The target is a DUF4440 domain-containing protein from Bacteria, and the binder is a nanobody; residues in both are numbered sequentially along the chains as shown.

Target sequence: MTVFDQLRRLEPIFHTPAFGRTLDDFARRMTDDYWEVGASGTRYGRAEILAHLAASPPVDAGQAGWALSEAGIAELGGGTYLFTYALTQGGRRTRRATLWVRAGDDWQIRYHQGTLCGRASSSQL

Starting nanobody: QVQLQESGGGLVQAGGSLRLSCAASGNTERLKVMGWYRQAPGKEREFVAAITRGLVAQYADSVKGRFTISRDNAKNTVYLQMNSLKPEDTAVYYCASLFDEYWGQGTQVTVSS

Co-folded model of the target and the binder:
């Protein structure tokens, strides 16, 4: 299985069975210094995201009918990969970037960013 | 629509303890994750602790083992018990509703050496 295929199975992060299902699973998927930027521009650290996940368990992306498209990968060296895609969640479309790092024979996330895509209608802003 | 009010700050000697309180009022039904941030002079605001409505807590590494967050859902109040305080804990402490972007006005904590 290619690195692309391995990472594609894990995306969207938190929302696939392969990524994990429990809070402990999520914690193991994140580097100690993991952080992200939400679509609002707000920065969140590892502990903040784990608190959110505990309060609002993630839905399964497949069952929610989310569509992942335009996926791409770049090897950055040192076992680090940039995985990028567009994600459609109902009427909301974002572009996502995840920095993945190898952890033995598995993967952890180091950074994630979501950005609202261009306007298809006013309701999607 | 939500107001957050901190209390319990003050001056304490290193090694001492303080207990902060954060009372929430208004439309509090949406406050799933409450927590504390702090900001020391000349530094960026940093995460301290958070607790869910289901009472699951998360802590910054710098305070783990010394601080305890707790929550009384019936009173819409969150507490931060701060033990073994160090001068490095000196900051303005802000109560927040994480991800809903409600913030308190802050309470000063000063730890003297």
């Amino acid at each position: 299985m290619t690195v692309f295929d391995q990472l594609r199975r894990l995306e969207p992060i938190f929302h696939t069975p392969a990524f994990g299902r429990t809070l402990d699973d999520f914690a193991r998927r994140m580097t100690d210094d993991y952080w992200e930027v939400g679509a609002s521009g707000t920065r969140y650290g590892r502990a903040e995201i784990l608190a959110h996940l505990a309060a609002s368990p993630p839905v399964d992306a497949g069952q929610a009918g989310w569509a992942l498209s335009e996926a791409g990968i770049a090897e950055l060296g040192g076992g680090t990969y940039l995985f990028t895609y567009a994600l459609t969640q109902g009427g909301r479309r974002t572009r996502r970037a995840t920095l993945w790092v190898r952890a033995g024979d598995d993967w952890q996330i180091r950074y994630h960013q979501g950005t609202l895509c261009g306007r298809a209608s006013s309701s999607q802003l | 629509q939500v107001q957050l009010q901190e209390s319990g700050g003050g001056l304490v000697q290193a090694g001492g303890s303080l207990r902060l309180s954060c009372a929430a009022s208004g439309n509090t039904e949406r406050l799933k994750v409450m927590g504390w941030y702090r900001q020391a002079p000349g530094k960026e605001r940093e995460f301290v602790a958070a607790i869910t409505r289901g009472l699951v807590a998360q802590y910054a590494d710098s305070v783990k083992g010394r601080f305890t967050i707790s929550r009384d859902n019936a009173k819409n109040t969150v507490y931060l018990q701060m033990n073994s305080l160090k001068p490095e804990d000196t900051a303005v402490y802000y109560c927040a509703s994480l991800f809903d972007e409600y913030w308190g006005q802050g309470t000063q904590v000063t730890v003297s050496s």

Both the structures and the binding effects described here are computed predictions; none has been measured in a laboratory.

The first candidate carries Q58F/Y59V/D100L, with two mutations in CDR2 and one in CDR3. Predicted binding is stronger than that of the starting nanobody, so all three are carried forward. In the starting design, the binder's Gln58 lies against the target's Ala47, Leu50 and Ala51. Phe58 keeps Leu50 and Ala51 and exchanges Ala47 for Ala54. A large nonpolar ring probably suits this greasy patch better than a polar amide, although the three mutations arrive together and none can be credited alone. Tyr59 only grazes the target's Ala47, and Val59 gives up even that. Position 100 has no steady target contact before or after, and nearby Val56 loses its contact with Ala54.

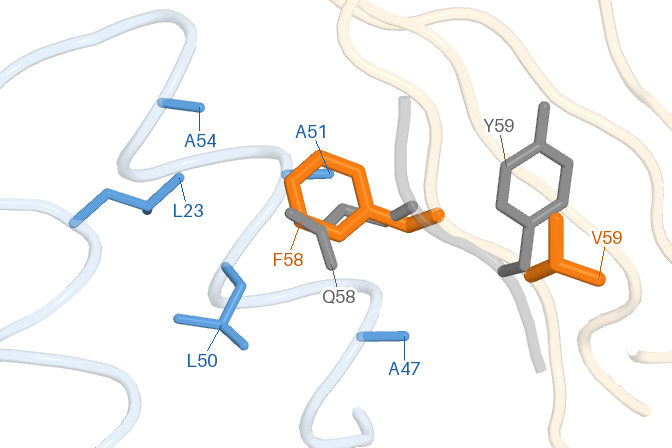
Close-up of Q58F and Y59V, with the old side chains in gray, the new ones in orange and the target's Leu23, Ala47, Leu50, Ala51 and Ala54 in blue. These views use one predicted model apiece and draw its polar contacts as dashes; the description keeps to bonds found in a majority of the models.

The next candidate is F58E/V59Y/L100E. Predicted binding is far weaker, and the incumbent stays. Phe58 had been resting on the target's Leu50, Ala51 and Ala54, while Val59 and Leu100 touched nothing steadily. With the replacements, the model no longer places the binder dependably, so no new contacts can be read. A likely contributor is the negative charge of Glu58, which would face nonpolar side chains, but Glu100 adds a second charge and the effects cannot be separated.

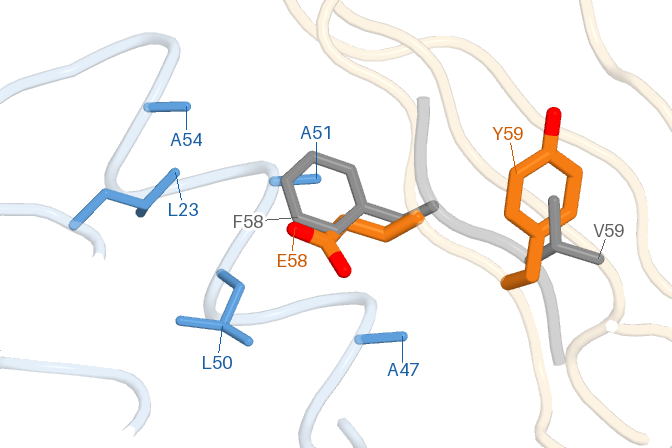
Close-up of F58E and V59Y beside the target's Leu23, Ala47, Leu50, Ala51 and Ala54.

F58M/L98I pairs a CDR2 mutation with one in CDR3. Predicted binding is about the same, and the incumbent is kept. Met58 still covers the target's Leu50 and Ala51, touching Ala47 where Phe58 touched Ala54. Like phenylalanine, methionine is long and nonpolar, which may be why the exchange costs so little. Leu98 had been lying against the target's Glu48; Ile98 merely brushes Tyr44. Elsewhere, the binder's Thr52 gains contact with Ala51, and its Glu101 forms a hydrogen bond to the target's Thr42.

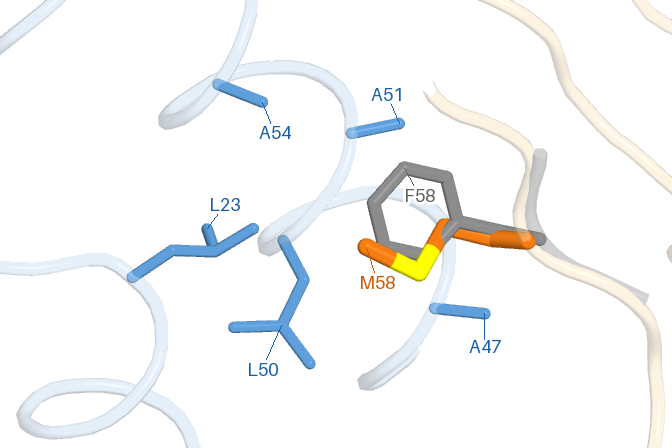
Close-up of F58M beside the target's Leu23, Ala47, Leu50, Ala51 and Ala54.

K32Y/F58L changes CDR1 and CDR2 together. The prediction is much weaker binding, so neither mutation is retained. In the incumbent, Lys32 lightly touches the target's Ala55 and Ser56, and Phe58 covers Leu50, Ala51 and Ala54. The altered binder has no well-defined place on the target in the model. Leu58 remains nonpolar but is smaller than phenylalanine, so lost coverage is one possible reason; this pair alone cannot say which mutation matters more.

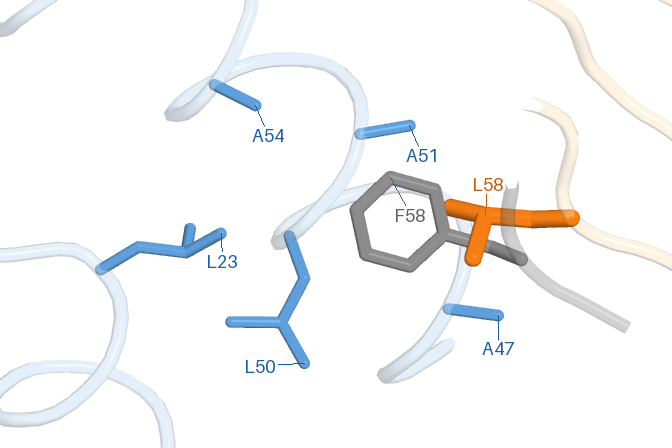
Close-up of F58L beside the target's Leu23, Ala47, Leu50, Ala51 and Ala54.

F58D/L98P comes next, joining CDR2 and CDR3 mutations. Predicted binding falls far below the incumbent's, which remains in place. Phe58 and Leu98 had supplied contacts to the Leu50, Ala51 and Ala54 patch and to Glu48, respectively. Now the predicted arrangement is too uncertain to interpret. Aspartate would bring a charge to a nonpolar patch, and proline would stiffen the CDR3 backbone; either could contribute, and the two are not tested separately.

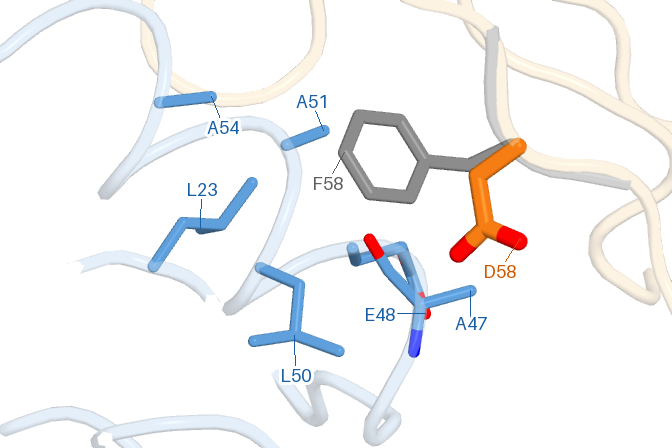
Close-up of F58D, with the variant laid onto the earlier design's pose, beside the target's Leu23, Ala47, Glu48, Leu50, Ala51 and Ala54.

T52A/F58S places both mutations in CDR2. Predicted binding is far weaker, and the incumbent is unchanged. Thr52 makes only light contact with the target's Ala51, Ala54 and Ala55, whereas Phe58 has the fuller contact with Leu50, Ala51 and Ala54. Both replacements are smaller, and serine is also polar, so the patch probably loses nonpolar cover. The model offers no reliable placement from which to check this.

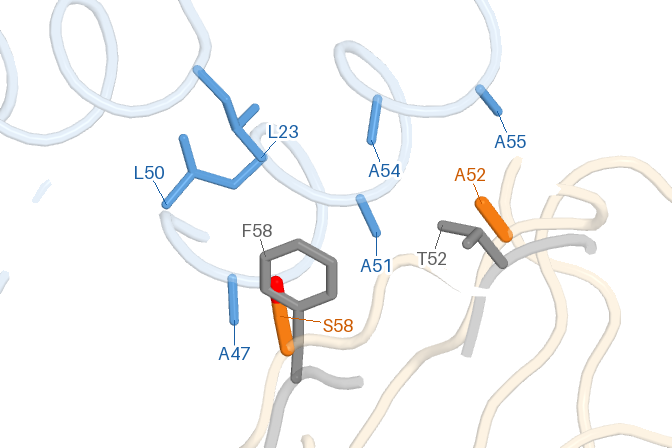
Close-up of T52A and F58S beside the target's Leu23, Ala47, Leu50, Ala51, Ala54 and Ala55.

In V33T/F58P/F99Y, one mutation falls in each CDR. Predicted binding is much weaker, and the incumbent carries on. Before the change, Val33 lies against the target's Ala51, Phe58 covers its usual patch, and Phe99 reaches Tyr44, Glu48, Ile49 and His52. Afterwards, the position of the binder is unresolved. Proline lacks the broad aromatic ring of Phe58, a plausible part of the loss, but all three altered positions had been touching the target and the blame cannot be divided.

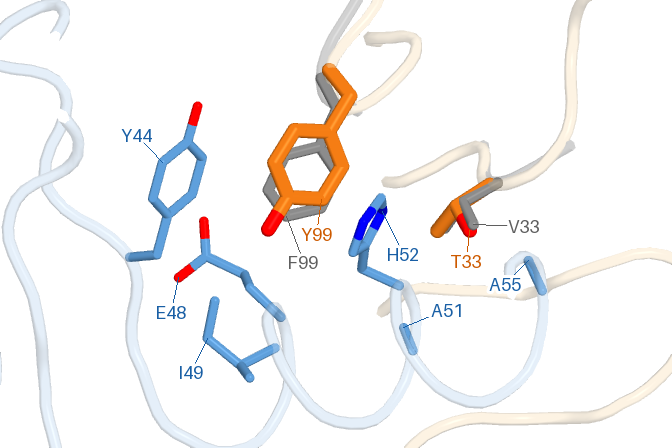
Close-up of V33T and F99Y, with the variant laid onto the earlier design's pose, beside the target's Tyr44, Glu48, Ile49, Ala51, His52 and Ala55.

L98I/E101G confines its mutations to CDR3. Predicted binding is stronger, and this candidate becomes the incumbent, now with Ile98 and Gly101. The contacts do not explain the gain: Leu98 had rested on the target's Glu48, Ile98 holds nothing steadily, and position 101 has no steady target contact in either version. L98I was roughly neutral beside F58M, but that was a different combination, so the benefit cannot be assigned to E101G alone.

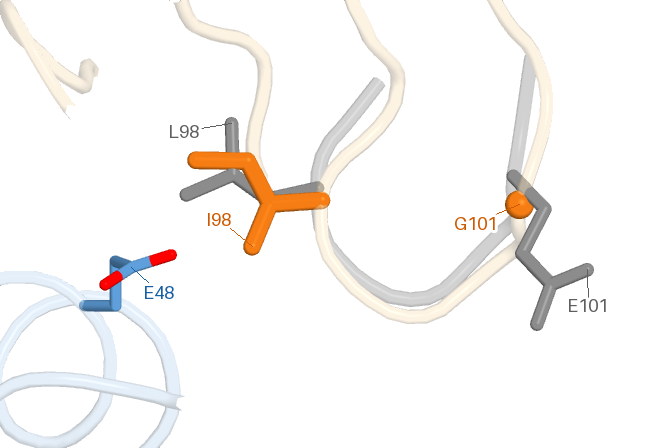
Close-up of L98I and E101G beside the target's Glu48.

F58V/F99L trims an aromatic residue in CDR2 and another in CDR3. Predicted binding is far weaker, and both phenylalanines stay. Phe58 covers the target's Leu50, Ala51 and Ala54; Phe99 contacts Tyr44, Glu48, Ile49 and His52. The replacements are nonpolar but smaller, so reduced contact area may be involved. The model does not settle on a binding arrangement, and the two positions remain entangled.

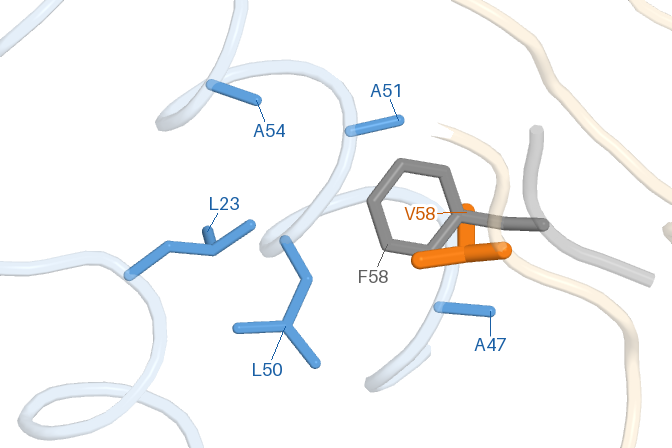
Close-up of F58V beside the target's Leu23, Ala47, Leu50, Ala51 and Ala54.

R30I/V59Y alters CDR1 and CDR2. Predicted binding is essentially level with the incumbent, which is retained. Neither Arg30 nor its isoleucine replacement has a steady target contact. Tyr59 recovers only a faint touch on the target's Ala47, where Val59 has none. Changes at the margin of the interface plausibly have little effect, though small opposing effects could also cancel.

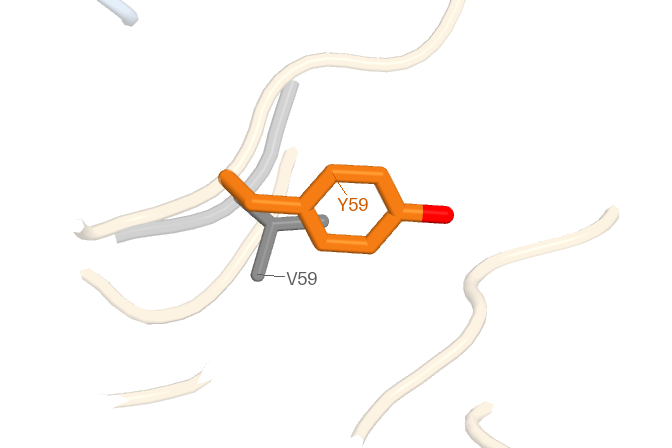
Close-up of V59Y, with no target residue close enough to be drawn.

F58W/F99L puts a larger aromatic residue in CDR2 and a smaller nonpolar one in CDR3. Predicted binding is far weaker, leaving the incumbent as it was. Trp58 replaces the ring that lies over the target's Leu50, Ala51 and Ala54, while Leu99 replaces the one touching Tyr44, Glu48, Ile49 and His52. No trustworthy contacts emerge for either. Tryptophan may be too bulky for the space Phe58 fills, but F99L could equally be responsible.

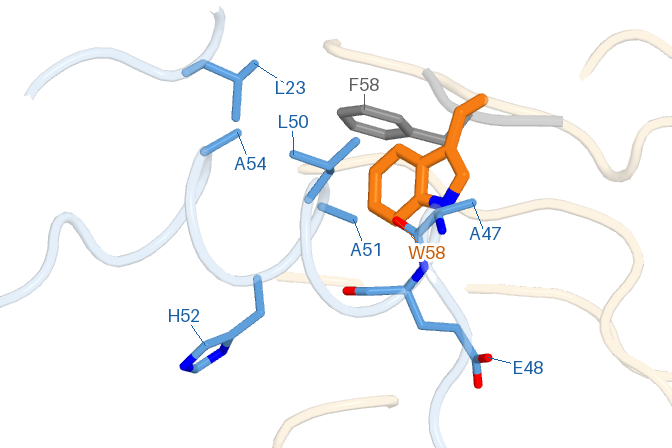
Close-up of F58W, with the variant laid onto the earlier design's pose, beside the target's Leu23, Ala47, Glu48, Leu50, Ala51, His52 and Ala54.

K32F is a single mutation in CDR1. Predicted binding is weaker, so Lys32 remains. Lysine makes light contact with the target's Ala55 and Ser56; phenylalanine keeps only the touch on Ala55. Losing the long, charged side chain and its contact with Ser56 may account for some of the drop, although both contacts are slight.

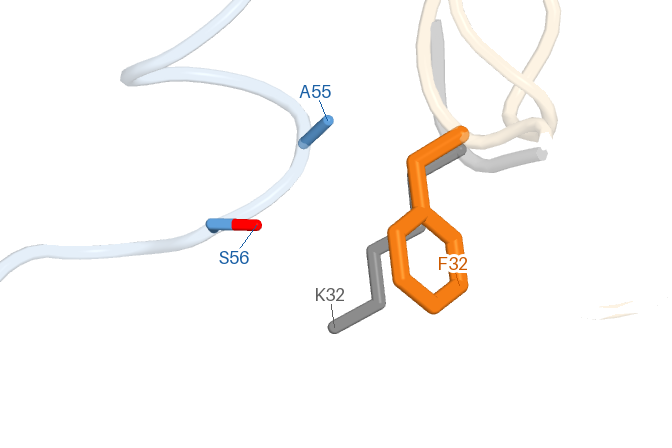
Close-up of K32F beside the target's Ala55 and Ser56.

K32Y tests another aromatic residue at the same place. Predicted binding is again weaker, and the incumbent keeps its lysine. Tyr32, like Phe32, grazes Ala55 but not Ser56. Tyrosine's hydroxyl group does not rescue the position, which suggests that lysine's charge or flexible length is useful here. The decline is smaller than the one seen for K32Y/F58L, so K32Y by itself does not reproduce that full loss.

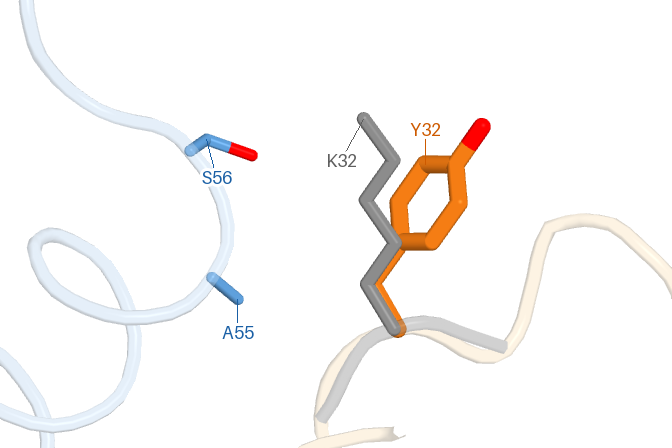
Close-up of K32Y beside the target's Ala55 and Ser56.

F58Q changes CDR2 alone. Predicted binding is far weaker, and Phe58 stays. This time the loss belongs to one mutation: removing the ring from the target's Leu50, Ala51 and Ala54 leaves the model without a dependable placement. Glutamine's polarity is probably a poor match for that nonpolar patch. Yet the starting nanobody also carries Gln58 and does have a defined interface, so the penalty appears to depend on the surrounding binder residues.

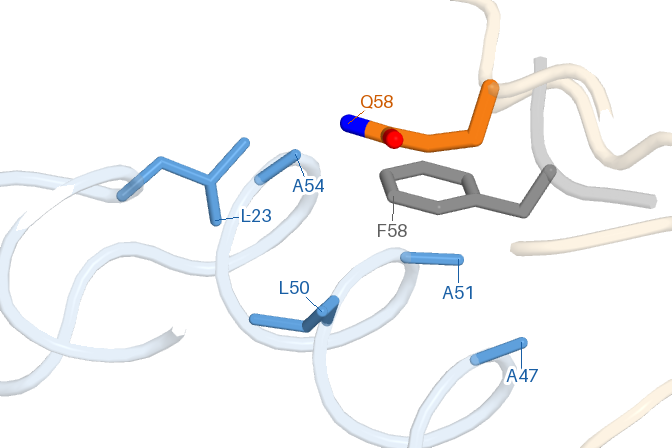
Close-up of F58Q beside the target's Leu23, Ala47, Leu50, Ala51 and Ala54.

A50G removes a methyl group in CDR2. Predicted binding is stronger, and Gly50 joins the incumbent. The binder's Ala50 had just touched the target's Ala51; Gly50 has no steady contact, but the whole binder shifts. Val33 moves from Ala51 to Ala54 and Ala55, and Phe47 adds Ala51 to its contacts. In exchange, Thr52 leaves Ala55 and Phe99 leaves Tyr44. The smaller residue may make room for this altered fit, a benefit its own contacts would not reveal.

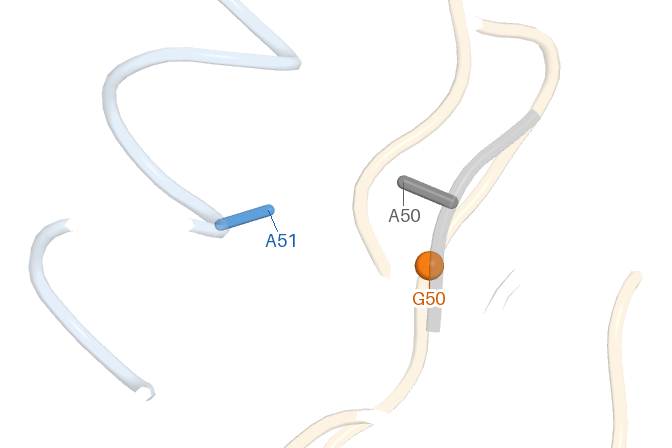
Close-up of A50G beside the target's Ala51.

G50A/I98L touches CDR2 and CDR3. Predicted binding is weaker, and the incumbent retains Gly50 and Ile98. In the shifted arrangement, Ile98 lies against the target's Ala51, His52 and Ala55; Leu98 returns to Glu48 as the binder moves back. Val33 again meets Ala51 instead of Ala54 and Ala55, Phe47 loses Ala51, and Thr52 and Phe99 regain Ala55 and Tyr44. The added bulk of Ala50 may disfavor the shifted fit, but this pair does not isolate it.

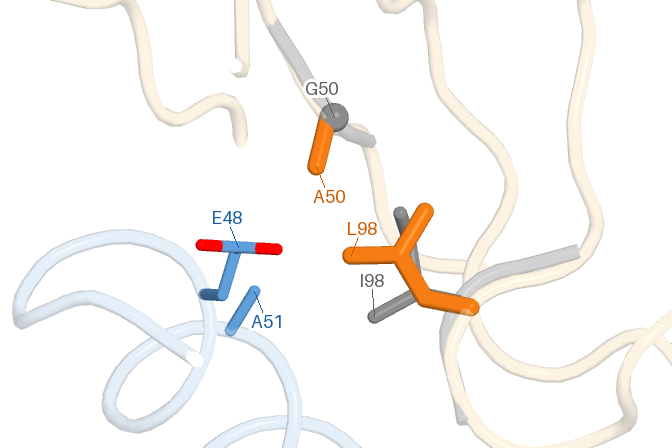
Close-up of G50A and I98L, with the old binder laid onto the new pose, beside the target's Glu48 and Ala51.

E29S/I98L/F99D spans CDR1 and CDR3. Predicted binding is about the same, and the incumbent stands. Position 29 has no steady target contact with either residue. Leu98 keeps the target's Ala51 and His52 but releases Ala55, which Asp99 now touches; Phe99 had instead rested on Ser56. That partial exchange of contacts may help explain the small net effect, though compensation among the three mutations remains possible.

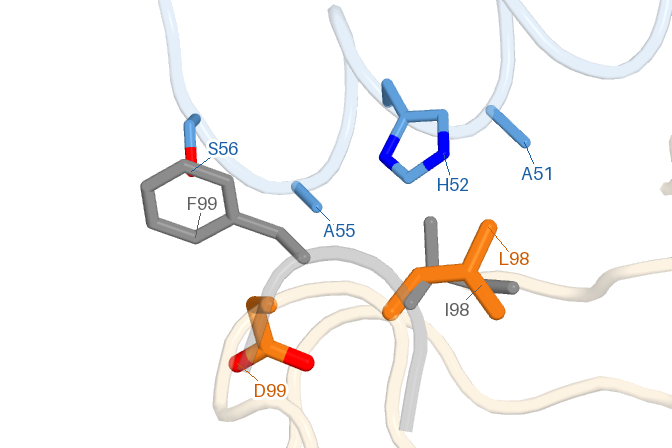
Close-up of I98L and F99D beside the target's Ala51, His52, Ala55 and Ser56.

I98L stands alone in CDR3. Predicted binding is about equal, and the incumbent keeps Ile98. Leu98 retains contact with the target's Ala51 and His52 and loses only Ala55. The two side chains are similar in size and both nonpolar, a likely reason they are interchangeable here. This also points to G50A as the main source of the loss in G50A/I98L.

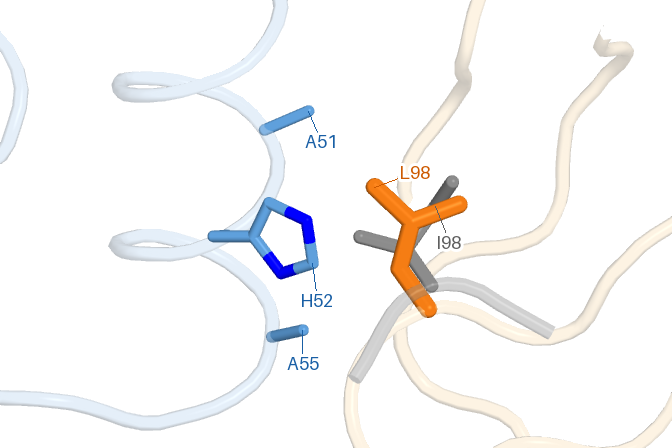
Close-up of I98L beside the target's Ala51, His52 and Ala55.

The overall best design is therefore the incumbent with Q58F/Y59V/D100L, L98I/E101G and A50G, and its predicted binding is far stronger than that of the starting nanobody.

Final nanobody: QVQLQESGGGLVQAGGSLRLSCAASGNTERLKVMGWYRQAPGKEREFVAGITRGLVAFVADSVKGRFTISRDNAKNTVYLQMNSLKPEDTAVYYCASIFLGYWGQGTQVTVSS

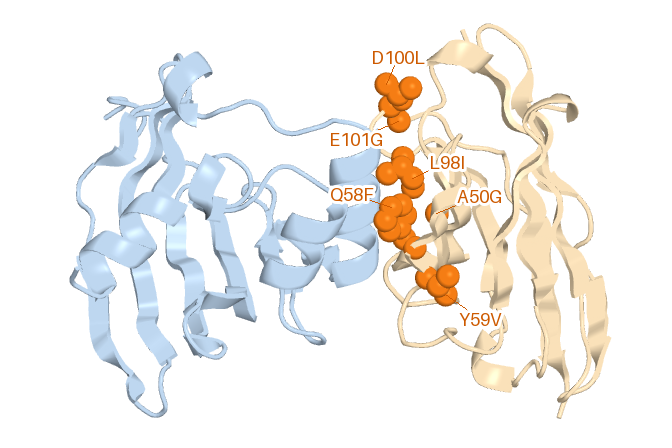
The whole final complex, with the target in pale blue, the binder in pale orange and the side chains that differ from the start shown as orange spheres.

The predictions favor a binder that covers the target's alanine-rich helical surface with nonpolar side chains. Position 58 is the clearest center: Phe58 reaches the target's Leu23, Ala47, Leu50, Ala51 and Ala54 in the final model. Methionine appears tolerable there, at least alongside L98I. Glutamine is strongly disfavored in the improved background, and candidates with acidic residues, serine, proline, leucine, valine or tryptophan also fare badly, though always with other mutations present.

At position 50, the predictions favor glycine over alanine, apparently for the fit it permits rather than for any contact of its own. At 32, lysine is preferred to phenylalanine or tyrosine, a comparison made before the binder shifts. Position 98 accepts isoleucine or leucine; proline appears only in a poor combination.

Val33 and the framework residues Tyr37 and Phe47 complete the modelled interface, with Tyr37 hydrogen-bonding to the target's Glu48. Val33 is changed only in a group, and the framework pair not at all, so keeping them is prudent rather than proven. Position 99 is less settled: aspartate is tolerated in one combination after the shift, while tyrosine and leucine appear only in poor ones before it. Above all, the predictions advise against placing polar or charged groups at position 58, and against judging a mutation solely by the contacts it makes itself.